A phenylalanine in a loop of the target, a DUF6036 domain-containing protein, was the landmark of this binding site. It lay near a proline, next to a helix presenting tyrosine, arginine and histidine side chains.

The target sequence was: MGNVFNDDFRDFIRALNNHNVEYILVGGYAVILHGYRRVTGDMDIWVNRTKENYYKLARAFHEFRLPLFDMTEEKFLDVNSADVFSYGRPPVSIDIITELKGVEFNYAFSQAQLFEEEGLKIRFIHLNNLIEAKKAAGRHKDLDDIEKLTSDE

The starting design, a 93-residue minibinder, was: MSEGYRRVVNFVPREPMDSSEIRARLRELAREGRIEELLRLADEEGYDVSFALYDPSGEKVWYRAVDEGEAERISEEELEELRRLLREARLVQ

Computed backbone of the complex, before any changes:
């Protein structure tokens, strides 16, 4: 099996790790890491919505040479504004997510699993939490993902 | 002409701080094209600065970071380049 992530995505994850950002990989890549093939163009990163974590994330962005753009501290911490900040275009499209419906961050973070690729450790959402999040979202693609993820084959 | 290009200046604090007043001052210096004062204040107040240029398709085509202690090593040619970029920069925080 070849590598799951391209160089840019691995460099971004390395920057997150280097700055101790509290993050969990979710979305399509998390489905892939749980063993199911699918096409995905976005790297979906769920981050803890705290002031301290915002500054860690900002340092990681700086290491990765990616300006913050519209992701100000105020917008990041505001539970009533956007909960997704998007960067770039495929294949380097990165989504920073501050809220995931149906799942609490600190619990999911404590349950998160580790995947390793080329010496890089990548924290990703536990299967149970992924299923809970997809049930809460309830979209057609999420229901398809749930079916695949609950098949023990 | 640089039509459709986006110029970005980003101020990144090195540690958490109550920094709204300093960021406002840095943005003011950027708007006034006062690059030397901007870089000095940023370094003294604990900010790294990045300058980026994006083409109309959204691809980053130029980048320069000025991190802790680096302002004194910037050449006069680079300072003039940064001054030109500041004229049209968007501040992202």
């Amino acid at each position: 099996m070849g590598n799951v992530f391209n160089d840019d995505f691995r460099d971004f994850i390395r920057a997150l790790n280097n700055h101790n950002v509290e993050y969990i990989l979710v979305g399509g890549y998390a489905v892939i890491l749980h063993g199911y093939r699918r096409v995905t163009g976005d790297m979906d990163i769920w981050v803890n919505r705290t002031k301290e974590n915002y500054y860690k994330l900002a340092r990681a962005f700086h290491e990765f040479r990616l300006p913050l753009f519209d992701m100000t501290e105020e917008k990041f911490l505001d539970v009533n504004s956007a909960d997704v900040f998007s960067y770039g275009r495929p294949p380097v499209s990165i989504d920073i997510i501050t809220e995931l419906k149906g799942v609490e961050f600190n619990y999911a973070f404590s349950q998160a699993q580790l995947f390793e690729e080329e010496g890089l450790k990548i924290r990703f959402i536990h299967l149970n939490n992924l299923i809970e999040a997809k049930k809460a979202a309830g979209r057609h693609k999420d229901l398809d993902d749930i079916e695949k993820l609950t098949s023990d084959e | 002409m640089s039509e459709g290009y986006r110029r970005v200046v980003n101020f990144v604090p090195r540690e958490p701080m109550d920094s709204s007043e300093i960021r406002a001052r840095l943005r003011e210096l950027a708007r006034e094209g006062r690059i030397e004062e901007l870089l000095r204040l940023a370094d003294e107040e604990g900010y790294d600065v990045s300058f980026a240029l994006y083409d109309p398709s959204g691809e980053k085509v130029w980048y320069r970071a000025v991190d802790e202690g680096e302002a004194e090593r910037i050449s006069e040619e680079e300072l003039e380049e940064l001054r030109r970029l500041l004229r049209e920069a968007r501040l992202v925080q």

All structures and binding effects described here were predicted rather than measured.

At the start, the binder's first strand ran across the site, with R6, V8 and N10 against the target loop around P67 and F69, and V12 and P13 against the target helix. In the binder's second strand, D48 formed a salt bridge with target R59, while Y54 rested on target P67 and F69.

The K60Q variant of the binder was predicted to gain affinity. In a binder loop, K60 had hydrogen-bonded to the backbone of target R65, placing its positive charge near that of the arginine. Glutamine kept the hydrogen bond with a neutral side chain, so the gain probably came from relieving repulsion. This design became the running best.

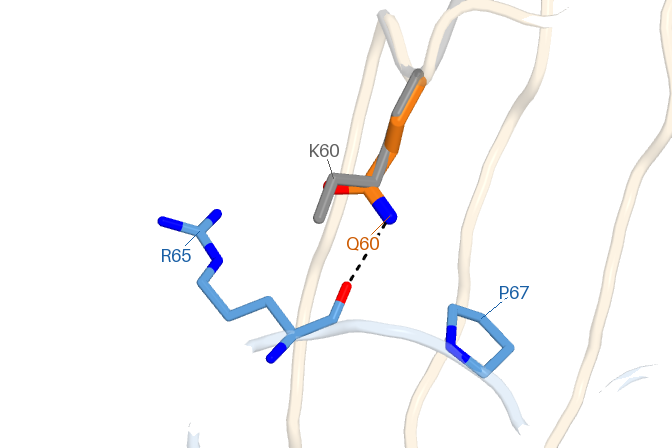
K60Q is shown near target R65 and P67, with the old side chain gray, the new one orange and target residues blue. Dashes in these pictures mark polar contacts in a single prediction; a bond that most other predictions lack is treated as absent in the text.

With N10E added, the modelled grip on the target was tighter than before. In the binder's first strand, N10 had simply leaned on target P67. Glutamate also reached target L68 and hydrogen-bonded to the backbone of L68 and F69, as a carboxylate can when amide groups are exposed. The gain may have reflected these contacts or the removal of asparagine, which this comparison could not separate. K60Q+N10E became the running best.

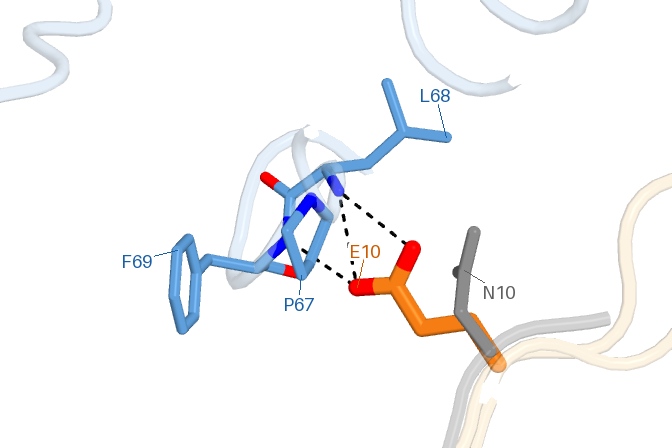
N10E is shown beside target P67, L68 and F69.

In this model, V12I appeared to leave the binder no better or worse at binding. Like valine, isoleucine lay against A58, R59 and H62 of the target helix and kept a backbone hydrogen bond to R59. A salt bridge appeared elsewhere, between binder D18 and target K51, but brought no evident net benefit. The running best kept valine.

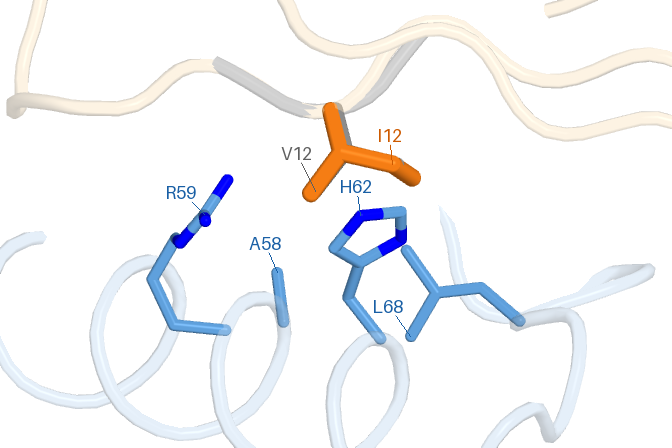
V12I is shown with target A58, R59, H62 and L68.

P16I left the predicted stability of the complex unchanged. The proline in this binder loop had rested on target Y55, and isoleucine touched both Y55 and E52. A hydrocarbon side chain probably had little to gain from meeting a charged glutamate, and the mutation was not kept.

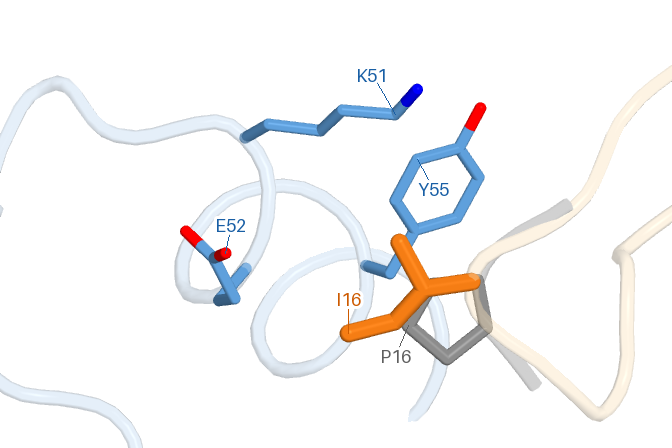
P16I is shown near target K51, E52 and Y55.

In the Y47L variant, predicted recognition of the target was intact. Although this second-strand position adjoined the binder's D48, neither tyrosine nor leucine made lasting contact with the target, which likely explained the indifference. Tyrosine stayed.

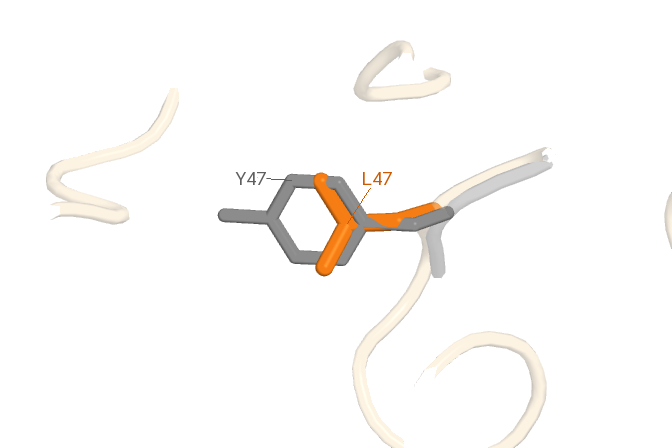
Y47L is shown with no target residue close enough to draw.

The I22V variant was expected to keep its affinity. This mutation trimmed a carbon from a side chain in the binder's first helix, where neither residue engaged the target. The running best was unchanged.

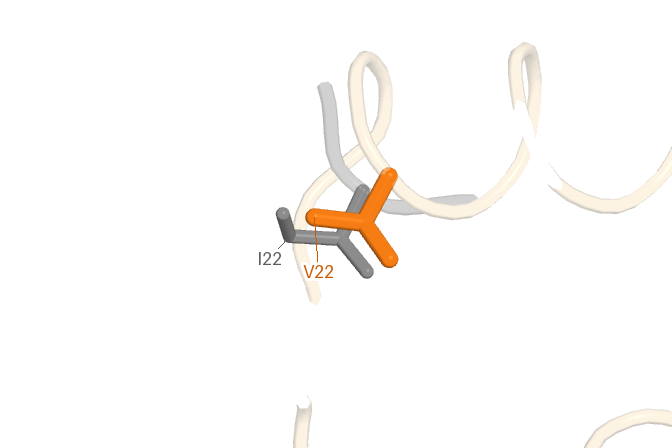
I22V is shown with no target residue within drawing range.

The P16L variant's computed grip was no tighter or looser than before. Leucine preserved the binder loop's contact with target Y55 and extended to target E52 and K56. As with isoleucine, the added neighbors were charged and perhaps offered little hydrophobic surface to bury, and proline was retained.

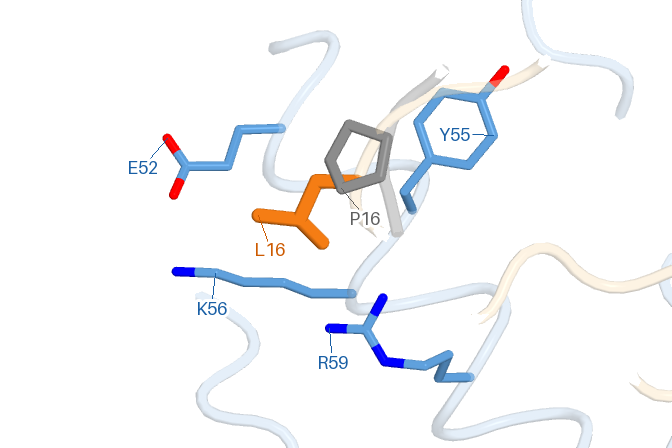
P16L is shown with target E52, Y55, K56 and R59.

In the model, L91R appeared to make binding neither better nor worse. In the running best, L91 in the binder's tail lay against target F69. Arginine gave up that contact for a salt bridge with target D70. The interactions may have been of similar value, or both may have mattered little. The mutation was dropped.

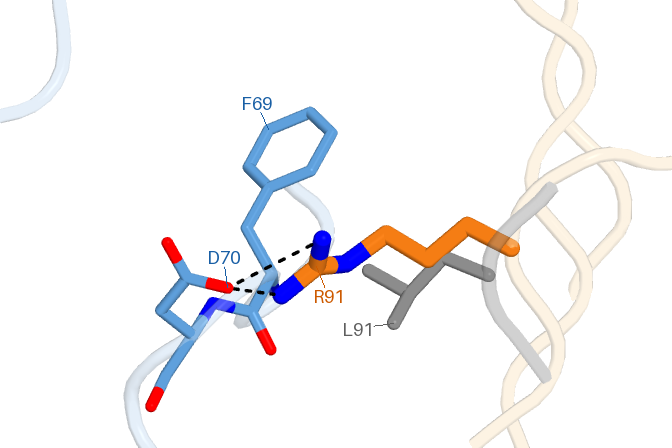
L91R is shown beside target F69 and D70.

M17I was predicted to leave the complex as stable as before. The backbone of this binder loop residue had hydrogen-bonded to target Y55 in the starting design, but in the running best it had no persistent target contact. Isoleucine made none either, and methionine remained.

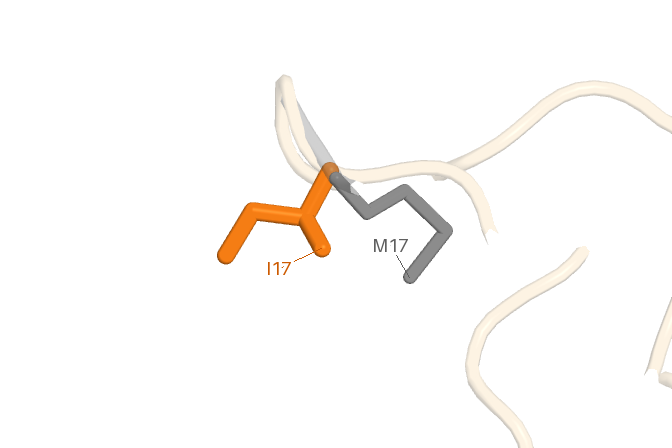
M17I is shown with no target residue near enough to include.

In the P16V variant, modelled recognition of the target held steady. Valine contacted target K51 and E52 as well as Y55, the partner of the original proline. Every nonpolar residue tried at this binder position had covered the tyrosine, suggesting that this was enough and that reaching its charged neighbors added little. The running best kept P16.

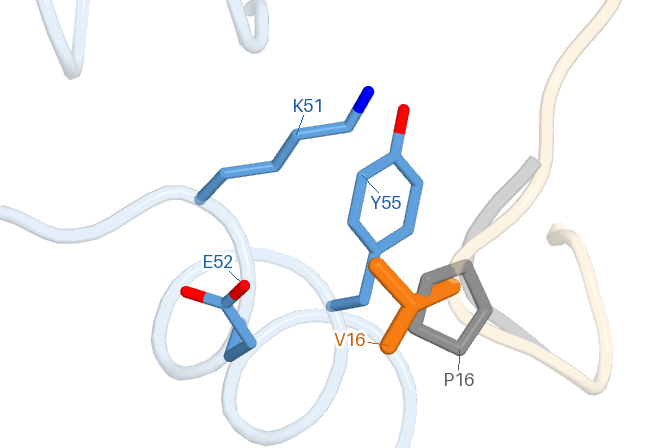
P16V is shown near target K51, E52 and Y55.

The D67E variant kept its predicted affinity. Aspartate in this binder loop had hydrogen-bonded to target H62, and the longer glutamate did the same, while binder D48 gained a hydrogen bond to that histidine. The site seemed to accept either length of acidic side chain, and D67 stayed.

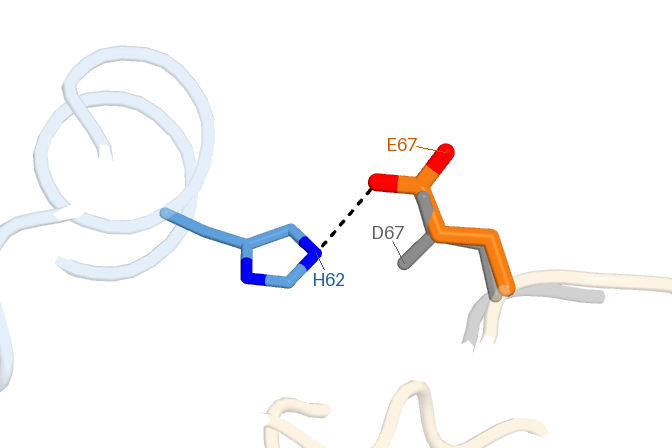
D67E is shown beside target H62.

With L91I, the predicted grip on the target was about the same. Isoleucine, which branches closer to the backbone, lost the contact that leucine had made with target F69. The lack of a penalty suggested that this contact from the binder's tail contributed little. The mutation was not carried forward.

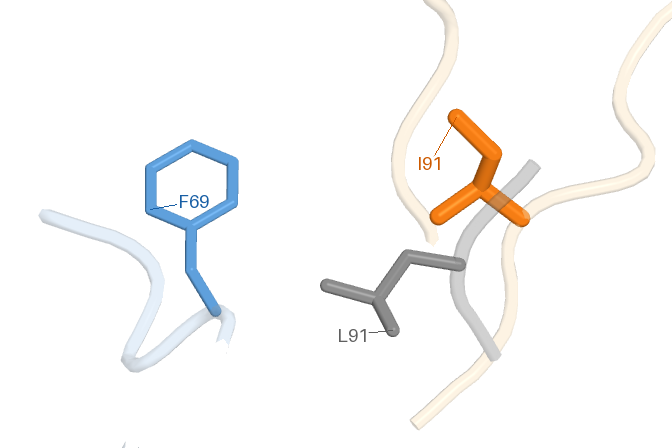
L91I is shown with target F69.

In this model, Q93K appeared to leave the binder about as good at binding the target. The binder's terminal glutamine had hydrogen-bonded to the backbone of target F69, whereas lysine only grazed target D70 and formed no salt bridge. Chain ends are often mobile, which may have made the lost bond inexpensive. Glutamine was retained.

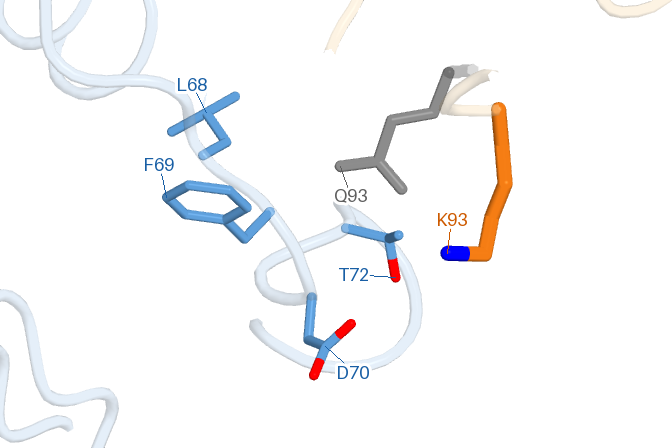
Q93K is shown near target L68, F69, D70 and T72.

E10S left the computed stability of the complex essentially unchanged. Yet serine merely brushed target P67, giving up the packing on target L68 and the hydrogen bonds to the L68 and F69 backbone. The contacts did not explain this result, and it cautioned against crediting the earlier N10E gain to those bonds alone. Asparagine may simply have suited this strand position less well than either replacement. The running best kept E10.

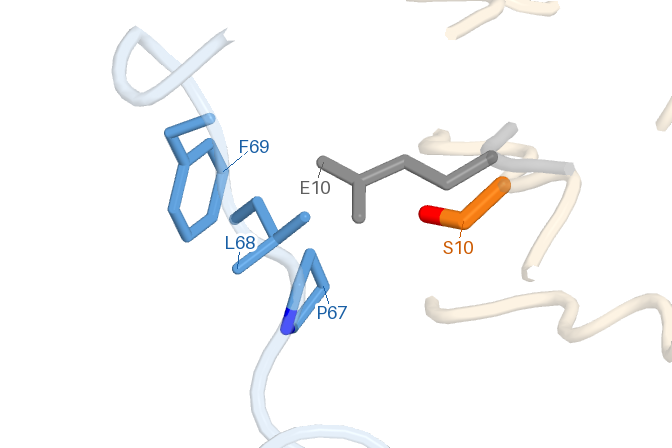
E10S is shown beside target P67, L68 and F69.

In the L91V variant, recognition of the target was predicted to be intact. Valine lost leucine's contact with target F69, while binder D18 formed a salt bridge with target K51. Compensation was possible, but since L91I had fared similarly without that bridge, a dispensable tail contact was the simpler reading. Leucine stayed.

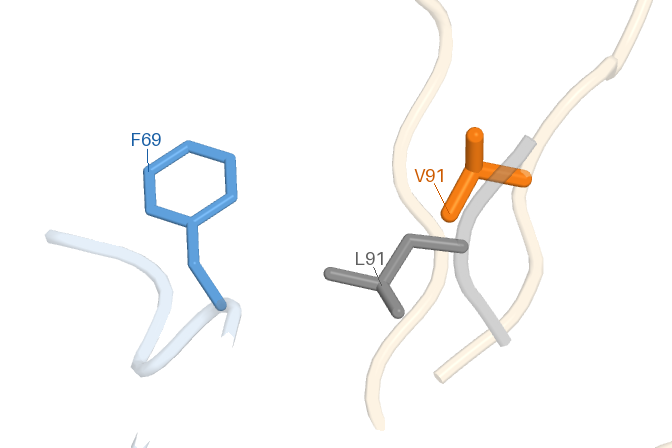
L91V is shown with target F69.

The Q93F variant retained its modelled affinity. Phenylalanine lost the terminal hydrogen bond to target F69 and only skimmed target Y54. Nearby, binder R90 and V92 settled against target F69, and R90 paired with target D70. Meanwhile, binder E10 lost its packing on target L68 and its hydrogen bond to the F69 backbone. These shifts may have offset one another or each been minor, and the mutation was not adopted.

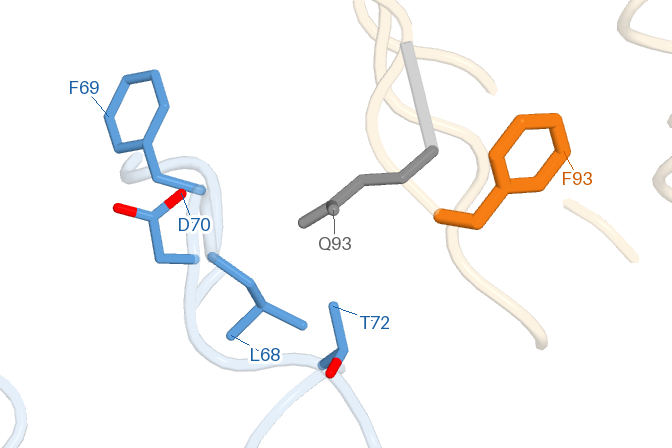
Q93F is shown near target L68, F69, D70 and T72.

The R6M variant's predicted hold on the target was neither firmer nor weaker. In the running best, R6 in the binder's first strand made only glancing contact with target F69. Methionine sat more fully against it, usually a favorable pairing, but binder V8 and Y54 may already have supplied the useful packing there. Arginine remained.

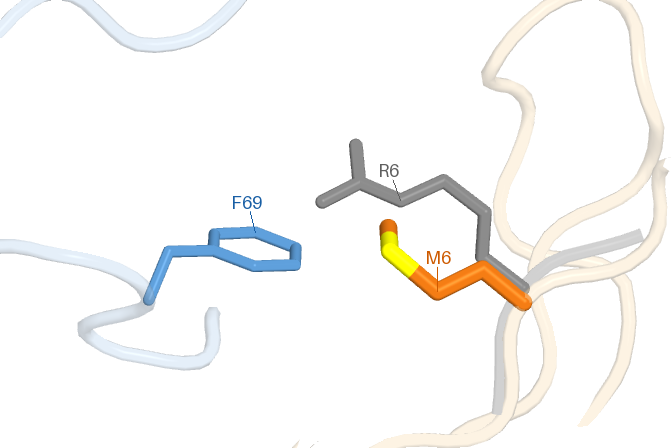
R6M is shown beside target F69.

In this model, P13M appeared to leave the binder worse at binding the target. Both residues lay against target Y55 and made a backbone hydrogen bond to target R59, so the contacts did not account for the loss. Proline restricts backbone rotation and may have held this part of the binder's first strand in a shape suited to the target helix. The mutation was rejected.

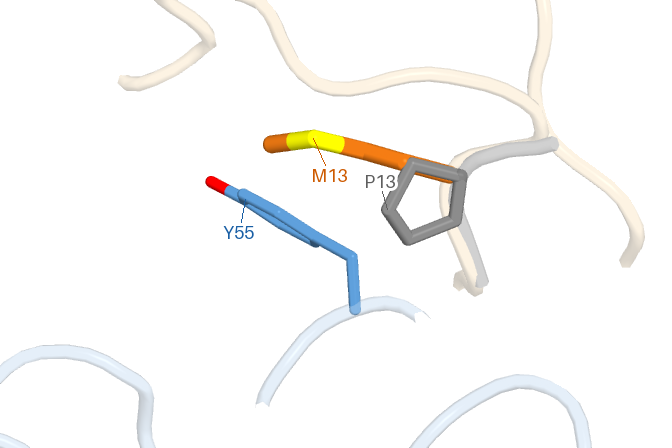
P13M is shown with target Y55.

The best design overall was K60Q+N10E, which was predicted to bind better than the start and had a confidently modelled interface.

Its sequence was: MSEGYRRVVEFVPREPMDSSEIRARLRELAREGRIEELLRLADEEGYDVSFALYDPSGEQVWYRAVDEGEAERISEEELEELRRLLREARLVQ

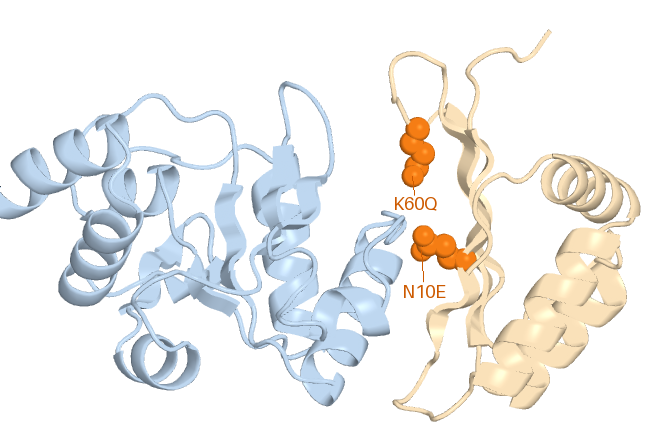
The whole final complex is shown with the target pale blue, the binder pale orange and the K60Q+N10E side chains as orange spheres.

The predictions favored a binder that covered both the target's loop and its helix. Nonpolar V8 and aromatic Y54 of the binder covered target P67 and F69, binder D48 supplied an acid for target R59, binder Y63 lay along target R65, and the backbone of binder S57 bonded to target R89. None of these was mutated, so their importance was inferred from structure alone. Against the helix, the binder did equally well with valine or isoleucine at position 12, any tested nonpolar residue at 16, and either acid at 67.

The clearest predicted preferences in the binder were for a neutral hydrogen-bond donor, glutamine, at 60, for proline at 13, and for glutamate over asparagine at 10, where serine served about as well as glutamate. The predictions argued against placing a positive charge beside target R65 or exchanging binder P13 for flexible methionine, and they gave no reward for the extra contacts tried at binder positions 6 and 16 or for reworking the tail.